The binder covers a surface of a Rieske domain-containing protein from Nitrososphaerota that consists of an exposed β-strand edge, the strands beside it and nearby loops, with hydrophobic and charged side chains intermixed. All structures and binding outcomes described here are computed predictions, not measurements.

Target sequence: MSEFVKVAQKQETPIGTMKEVKYNEESVCLANIGGKYYAIGNICTHEGGPLAEGTLQGFEVECPWHNARFDMRTGEVLSPPAEKPVPAYEVMVKEDGIFIRKIK

Starting sequence of the 93-residue minibinder: QNFSFENAEEEFAFRLNGKIHYARAHMGPDDIEVEFEDKNAEDISKEDVKEAIKEAKEESGDDPEKFMDKVAEKLKEHLGEDLEILSANLILN

The two are predicted to dock like this:
């Protein structure tokens, strides 16, 4: 059973932005979309590009290396060249921060 | 740790019968309101979703992590064992 881990303060990720955070040893892309937070694995499944350094439009993140697109809500692949999803993380927003854990 | 479900909101996505559904549940003091973002949610009973969340809330007490675990369990019980949880976000006020 995965534990929730605090990965950020709310103010560290302004609306419309993304940030790399760590879930234990895993790199995670945390996005603030309309004041709500979403978290998926940061490592593009194509060749390892850092999703948090890409572009965010709506719920879609585009990898900066080869433009693979993923859904920030589910980690599912939306366009090639990626063919496999990234992990999705559950998010709990509390008064003292943003907590995530891996979906089982 | 103490928390209140009053005005809490959970967003979740799940796959069922090959379709991905995006739902939001707002937990009021006396009722639970459920909305779907996808227009093809006519095959999903809002009442079954409401009941699943109500049961999860009742069984989790004051533990939000247990609540999130129970929501996934109850959704499968009410909507089908083939249901796959794709994401869940709990927003506490």
């Amino acid at each position: 059973m995965s534990e929730f881990v605090k990965v950020a303060q709310k103010q560290e990720t302004p609306i419309g932005t993304m940030k790399e955070v760590k879930y234990n040893e895993e790199s995670v892309c945390l996005a603030n979309i309309g004041g709500k937070y979403y978290a998926i694995g940061n490592i593009c499944t194509h060749e390892g590009g850092p999703l948090a350094e890409g572009t965010l439009q709506g719920f879609e993140v585009e990898c900066p290396w080869h433009n693979a697109r993923f859904d920030m809500r589910t980690g599912e692949v939306l366009s090639p060249p990626a063919e496999k999803p990234v992990p999705a993380y559950e998010v709990m927003v509390k008064e003292d921060g943003i907590f995530i854990r891996k979906i089982k | 740790q103490n928390f209140s479900f009053e005005n809490a909101e959970e967003e979740f996505a799940f796959r069922l019968n090959g379709k991905i559904h995006y739902a939001r549940a707002h937990m009021g003091p006396d009722d639970i309101e459920v909305e779907f973002e996808d227009k093809n949610a006519e095959d999903i009973s809002k009442e079954d979703v409401k009941e699943a969340i109500k049961e999860a809330k009742e069984e989790s007490g004051d533990d939000p992590e247990k609540f999130m675990d129970k929501v996934a369990e109850k959704l499968k019980e009410h909507l089908g064992e083939d249901l796959e949880i794709l994401s869940a976000n709990l927003i506490l006020n």

In the starting complex, strand 4 of the binder pairs with the target's strand edge through backbone hydrogen bonds from binder Ala88, Leu90 and Leu92 to target Val91 and Val93. Binder helix 2 lies alongside, with Pro64 against target Met92, Glu65 and Met68 against target Phe4, and Asp69 in a salt bridge with target Arg101. Elsewhere, binder Glu9 and Glu11 pair with target Lys36, binder Arg15 pairs with target Glu76, and binder Tyr22 and Glu37 meet target Arg73. This design is the first lead, and each variant is built on and compared with the current lead.

## Variant 1

E65D + D69P + I85T is predicted to weaken binding. In the lead, binder Glu65 rests on target Phe4, Asp69 pairs with target Arg101, and Ile85 grazes target Ile103. The variant yields no reliable complex, so its contacts are unknown. Proline removes the charge at position 69 and may distort helix 2, but its effect cannot be separated from those of the other replacements.

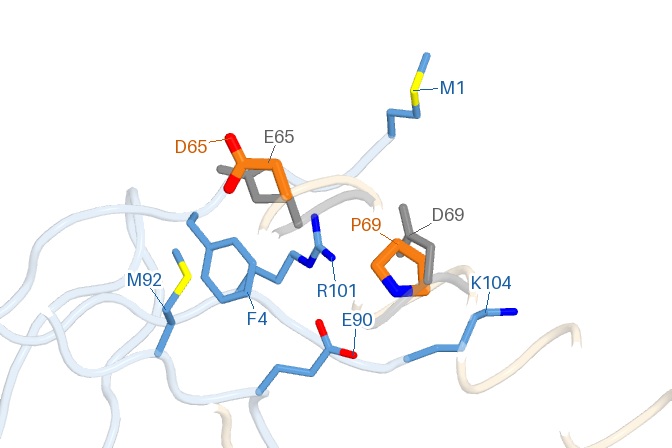
E65D and D69P near target Phe4, Met92 and Arg101, with old side chains in gray, new ones in orange and target residues in blue. The close-ups each come from a single predicted structure, whose polar contacts are dashed; the description keeps to bonds found in a majority of the models.

## Variant 2

The calculation disfavors P64I + D69Y + N89T. The original binder residues all touch the target: Pro64 meets Met92, Asp69 pairs with Arg101, and Asn89 lies against Val91 and hydrogen-bonds to its backbone. Tyrosine cannot supply the salt bridge, which may contribute, although the model cannot place this variant with confidence.

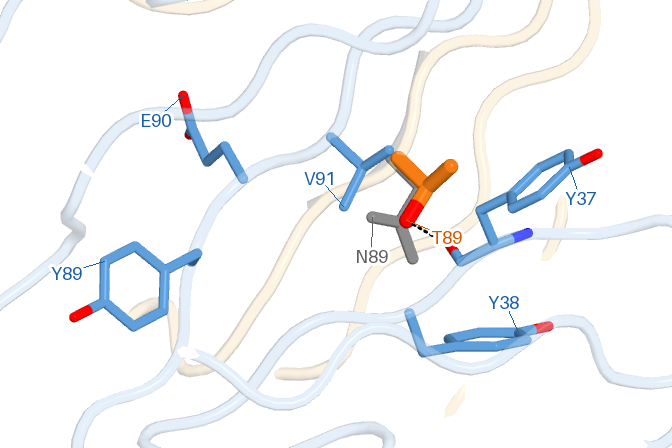
N89T with target Tyr37, Tyr38 and Val91.

## Variant 3

Y22W leaves predicted binding about the same. Tyr22, on binder strand 2, lies against target Arg73, and the larger tryptophan reaches target Thr74 as well. Either ring appears adequate to cover the arginine, and the tyrosine stays.

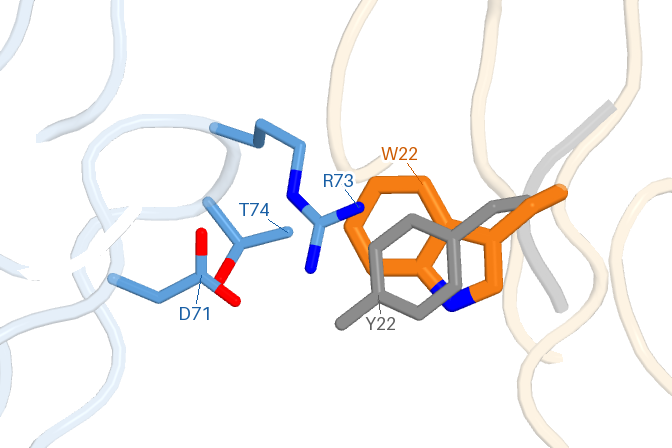
Y22W beside target Asp71, Arg73 and Thr74.

## Variant 4

R15A + Y22K + L90F is less likely to bind, by the model, and has no dependable docked structure. Alanine cannot keep the salt bridge from binder Arg15 to target Glu76, and lysine puts a positive charge where a ring covered target Arg73. Phenylalanine adds bulk at binder position 90, whose backbone pairs with target Val91 and Val93. Any of these changes could be responsible.

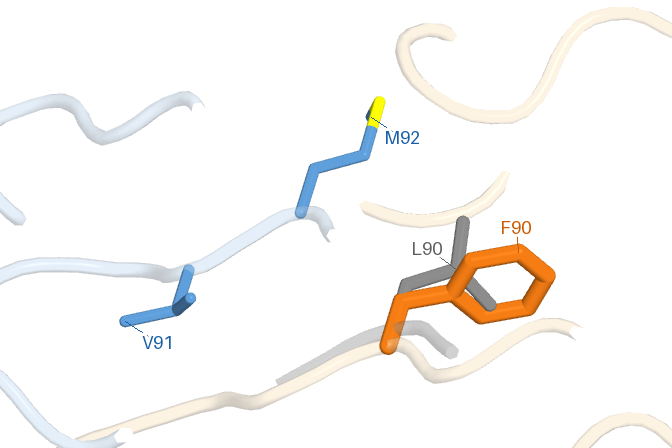
L90F with target Val91 and Met92.

## Variant 5

L92M brings neither a predicted gain nor a loss. Leu92, at the end of binder strand 4, shares a backbone hydrogen bond with target Val93, whereas the methionine is modeled against target Met92 and Lys94 instead. The exchange may roughly balance, and the leucine is retained.

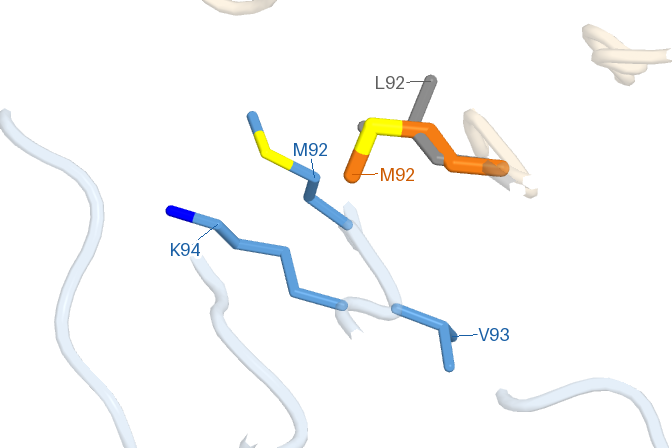
L92M with target Met92, Val93 and Lys94.

## Variant 6

Y22T + D69W is inferior by the score. Threonine removes the binder ring that covers target Arg73, while tryptophan removes the carboxylate that pairs with target Arg101. With no trustworthy complex to inspect, either loss is a plausible cause.

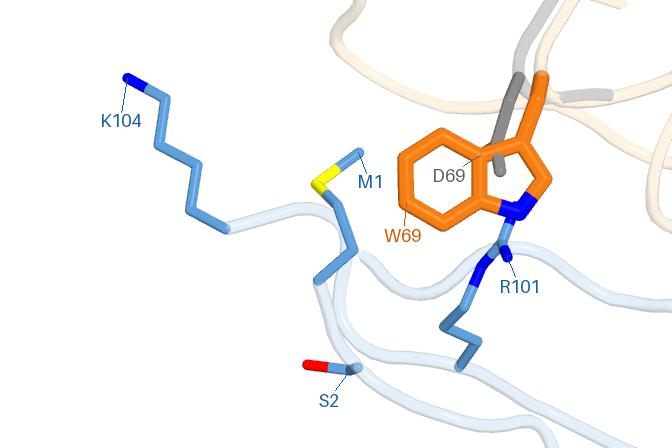
D69W near target Met1, Ser2, Arg101 and Lys104.

## Variant 7

E65D alone is essentially neutral in the calculation and is not adopted. The shorter acid on binder helix 2 still rests on target Phe4. This suggests that the loss in variant 1 owes more to D69P, I85T or the combination.

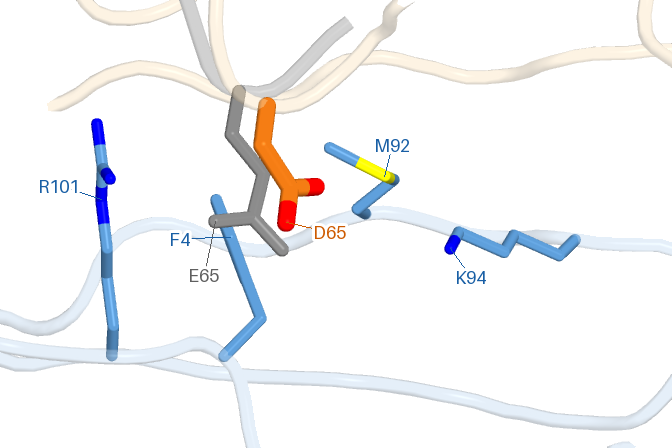
E65D with target Phe4, Met92, Lys94 and Arg101.

## Variant 8

F12V is predicted to strengthen binding and becomes the current lead. Neither phenylalanine nor valine at this position on binder strand 1 makes a persistent contact with the target, so contacts do not explain the gain. The β-branched valine suits strands and may act indirectly through the binder's own fold.

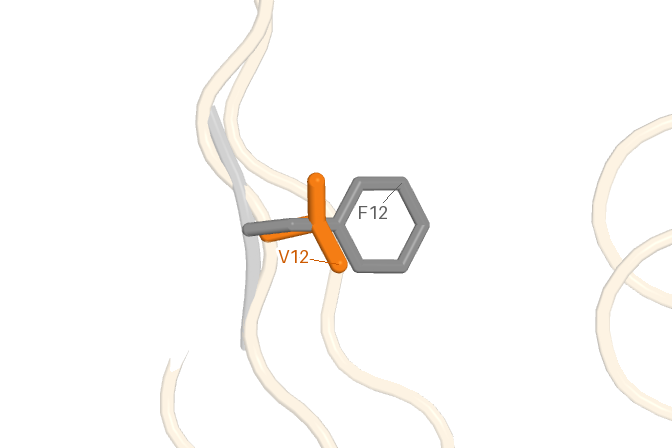
F12V, with no target residue close enough to be drawn.

## Variant 9

The calculation favors I85L + S87G, and both replacements on binder strand 4 are carried forward. Leu85 brushes target Glu90 in addition to Ile103, which isoleucine also grazed. Gly87 gives up the serine's hydrogen bond to the backbone of target Arg73 and only skims that residue and Ile103. Binder Ile91 also loses contact with target Val93.

These contacts offer no clear reason for a gain. Glycine may let the strand settle differently, but neither replacement is tested alone.

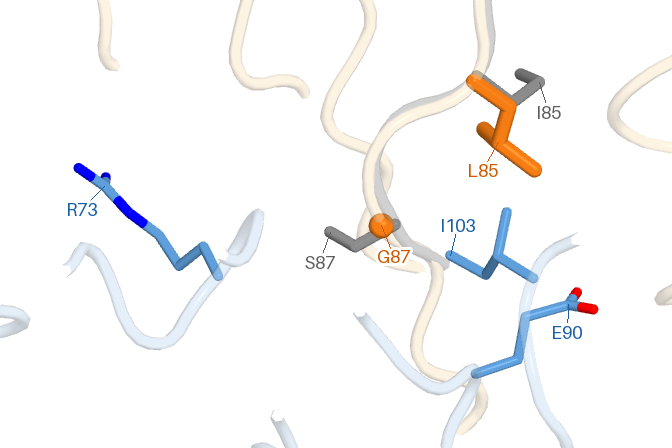
S87G and I85L with target Arg73, Glu90 and Ile103.

## Variant 10

Q1H + A13Y + N89M is superior by the score and becomes the current lead. On binder strand 1, Ala13 scarcely reaches target Arg73 and Thr74, whereas tyrosine packs against both and against target Tyr38. On strand 4, Asn89 of the preceding lead touches target Tyr38 and Val91; methionine keeps Val91 and reaches Lys36 and Tyr37. Binder position 1 has no lasting target contact in either form.

Binder Ile91 regains target Val93 and binder Leu92 meets target Met92, while packing lapses between binder Glu11 and target Lys36 and between binder Ala88 and target Glu90. The ring and the flexible thioether plausibly bury more of the target's nonpolar surface, though their separate contributions are unresolved.

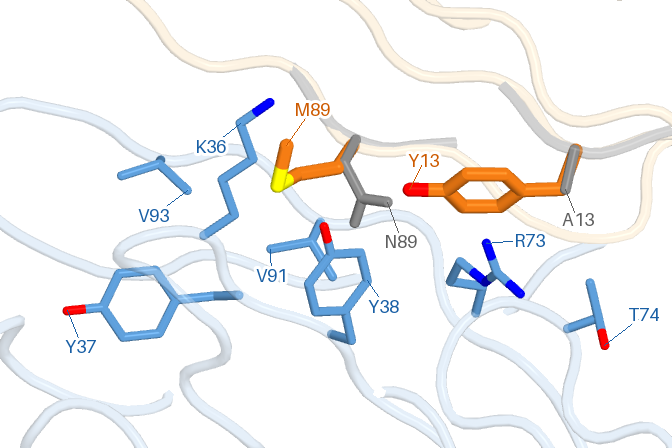
N89M and A13Y with target Lys36, Tyr37, Tyr38, Arg73, Thr74 and Val91.

## Variant 11

With E65F, predicted binding is about level with that of the current lead, which stands. The phenylalanine keeps the glutamate's contact with target Phe4 and adds target Met92, but binder Leu92 loses its own contact with that methionine. One hydrophobic contact may simply substitute for another.

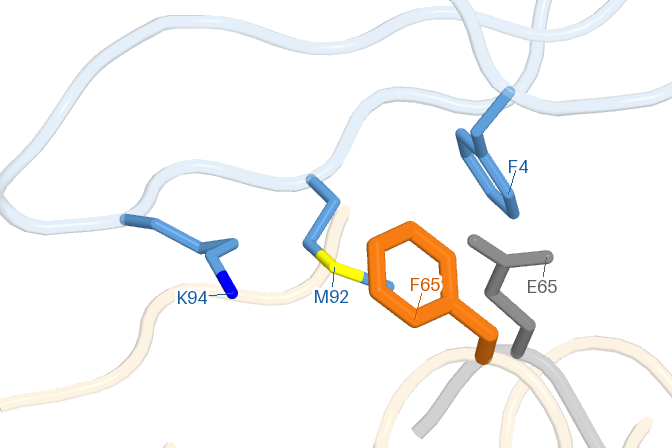
E65F beside target Phe4, Met92 and Lys94.

## Variant 12

D69W produces a large predicted loss. The salt bridge from binder Asp69 to target Arg101 disappears, and the tryptophan finds no steady partner. Binder Tyr22 also loses the hydrogen bond it makes to target Asp71 in the current lead, and binder Leu92 parts from target Lys94. This replacement isolates position 69 and suggests that its charge pair helps seat the whole binder, consistent with variants 1, 2 and 6.

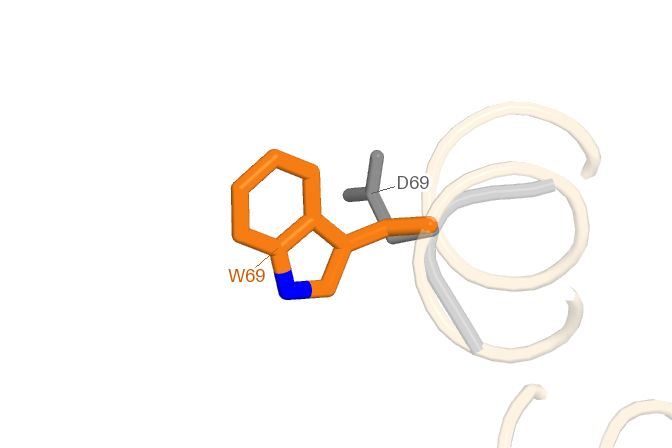
D69W, with the old binder laid onto the new pose and no target residue close enough to be drawn.

## Variant 13

Y22F makes little difference by the score and is not kept. Without the hydroxyl, binder position 22 loses its hydrogen bond to target Asp71, but the ring still covers target Arg73 and now touches Thr74. The hydrogen bond appears dispensable, perhaps because water can satisfy the aspartate equally well.

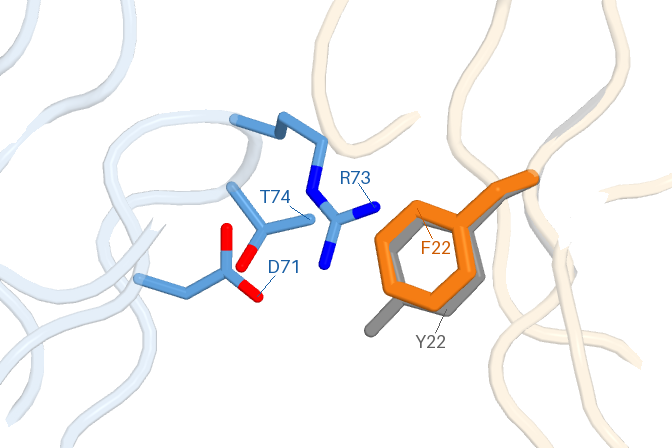
Y22F with target Asp71, Arg73 and Thr74.

## Variant 14

E11Q + R24A + E37Y is about as likely to bind as the current lead, by the model, and is set aside. Binder Gln11 keeps the hydrogen bond to target Tyr38 but gives up the salt bridge to target Lys36. Alanine at binder position 24 removes a positive charge close to that lysine, and tyrosine at binder position 37 forfeits the salt bridge to target Arg73. Binder Met89 gains contact with target Val93. Relieved repulsion and added packing may offset the lost charge pairs, or those pairs may contribute little.

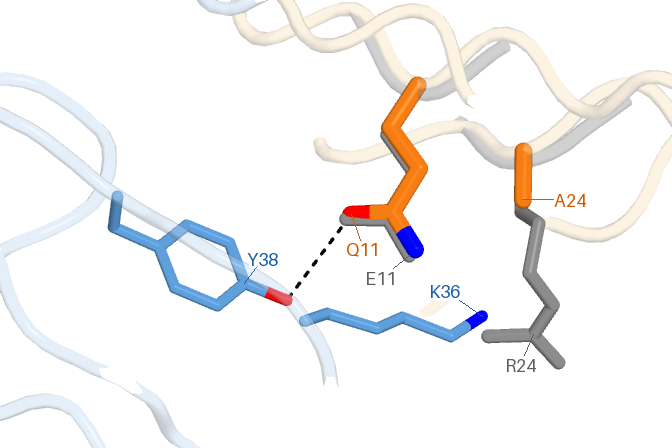
E11Q and R24A near target Lys36 and Tyr38.

## Variant 15

Y22W, now made on the current lead, again has no appreciable predicted effect. Here the tryptophan holds no steady contact, so the tyrosine's interactions with target Asp71 and Arg73 are both lost. New packing of binder Glu11 against target Lys36 and of binder Leu85 against target Ile103 may compensate. Tyr22 stays, although its contacts seem not to be essential.

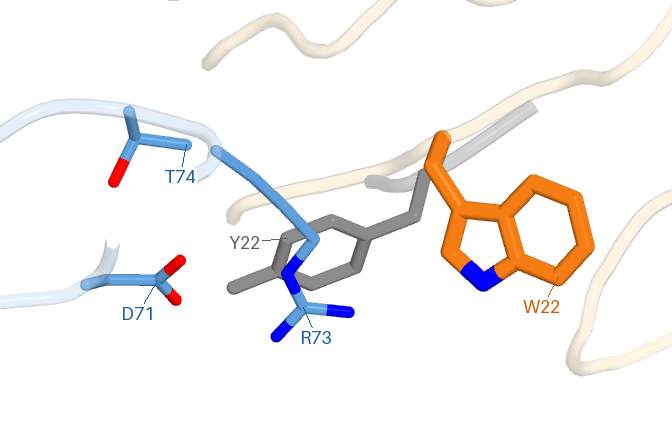
Y22W with target Asp71, Arg73 and Thr74.

## Variant 16

Y13T + G87K + L90T is strongly disfavored by the calculation. Binder Thr13 retains only target Thr74 from the patch that tyrosine covered. Binder Lys87 now lies against target Tyr38 and Arg73, bringing a positive side chain near the arginine. Binder Thr90 preserves the backbone pairing but loses the leucine's contact with target Met92.

Binder Ala88 regains target Glu90, while binder Tyr22 and Leu92 lose target Asp71 and Lys94, respectively. Reduced hydrophobic coverage is a reasonable explanation, though no single replacement can be blamed.

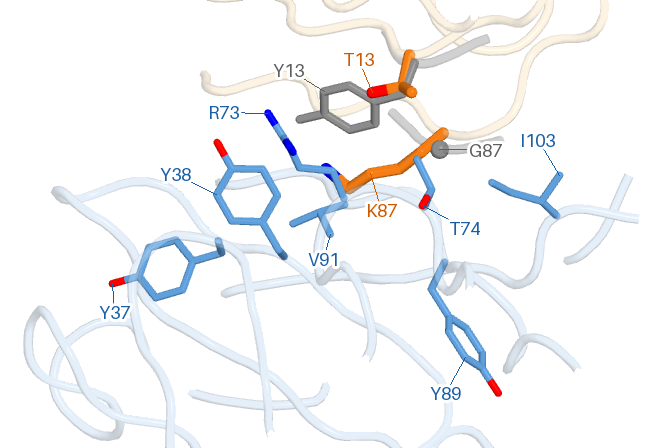
G87K and Y13T with target Tyr38, Arg73 and Thr74.

## Variant 17

A88I + M89N is predicted to weaken binding greatly. Binder Ile88 keeps the backbone hydrogen bond to target Val91 and adds contact with target Glu90. The restored binder Asn89 touches only target Val91, leaving Lys36 and Tyr37. Binder Glu11 gains packing against target Tyr38, but binder Leu90 loses target Met92 and binder Tyr22 loses target Asp71. The cost may come from removing the methionine, from crowding at position 88, or from both.

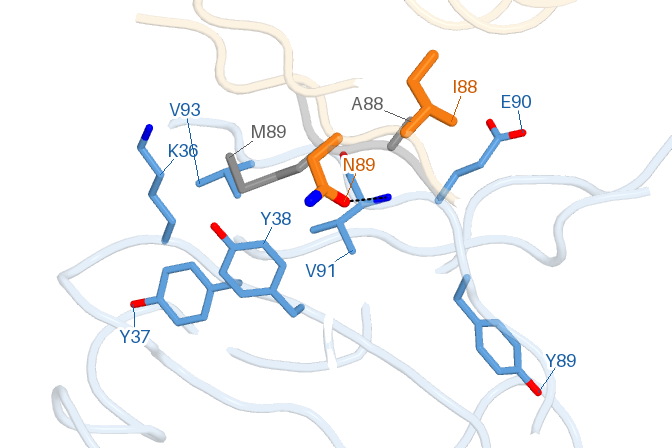
M89N and A88I with target Lys36, Tyr37, Glu90 and Val91.

## Variant 18

D69E + A88L + N93Q is inferior by the score. Binder Glu69 maintains the salt bridge to target Arg101 and also touches target Met1, while binder Gln93 loses the asparagine's faint contacts with target Lys10 and Glu95. Binder Leu88 keeps the backbone pairing and meets target Glu90, as binder Met68 loses that residue and binder Leu90 loses target Met92. The larger side chain at position 88 may displace its neighbors, although it is not isolated here.

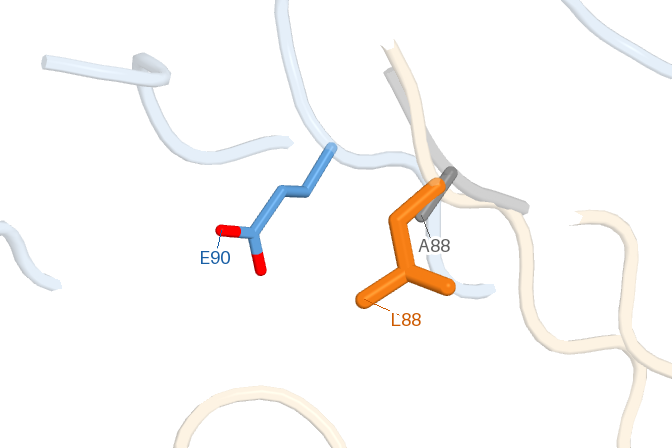
A88L beside target Glu90.

## Variant 19

E11D + A88L gives a predicted loss. Binder Asp11 still pairs with target Lys36 and now packs against it, but the shorter side chain lacks the hydrogen bond to target Tyr38. Binder Leu88 again meets target Glu90, and binder Met68 and Leu90 lose the same contacts as in variant 18. The recurrence with a different accompanying replacement supports the inference that bulk at position 88 disrupts nearby packing.

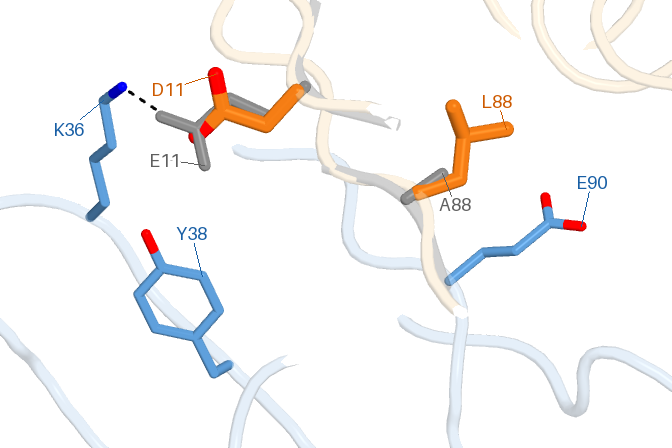
A88L and E11D with target Lys36, Tyr38 and Glu90.

## The resulting design

The best design overall is variant 10, which carries Q1H + F12V + A13Y + I85L + S87G + N89M and is far superior to the starting design by the score. Its interface is modeled with confidence.

Final sequence: HNFSFENAEEEVYFRLNGKIHYARAHMGPDDIEVEFEDKNAEDISKEDVKEAIKEAKEESGDDPEKFMDKVAEKLKEHLGEDLELLGAMLILN

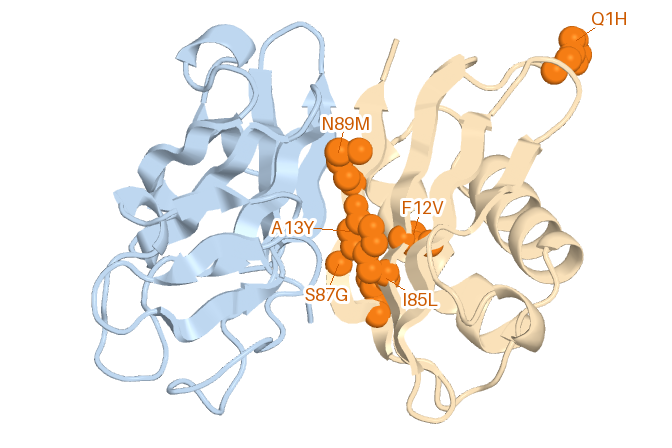
The whole final complex, with the target in pale blue, the binder in pale orange and side chains that differ from the start as orange spheres.

## What the predictions favor

The predictions favor a binder strand whose backbone, at positions 88, 90 and 92, pairs with target Val91 and Val93. Pairing alone seems insufficient, since it persists in strongly disfavored variants. The preferred design surrounds it with hydrophobic contacts: binder Met89 against target Lys36, Tyr37 and Val91, binder Met68, Leu90 and Leu92 around target Met92, and binder Tyr13 across target Tyr38, Arg73 and Thr74. Support for Tyr13, Met89 and Leu90 comes from combined replacements, as does that for Leu85 and Gly87. Val12 is favored on its own, without steady target contact.

The clearest side-chain preference is for aspartate at binder position 69, opposite target Arg101. By contrast, binder position 65 accepts either acid or phenylalanine, position 22 accepts tyrosine, phenylalanine or tryptophan, and the charges at positions 11, 24 and 37 can be removed together with little predicted effect.

The predictions argue against removing the acid at binder position 69. Less directly, they also argue against enlarging binder Ala88 or trading Tyr13, Met89 or Leu90 for smaller polar residues. A larger side chain appears useful on this surface where it covers more of the target without displacing the packing around target Met92.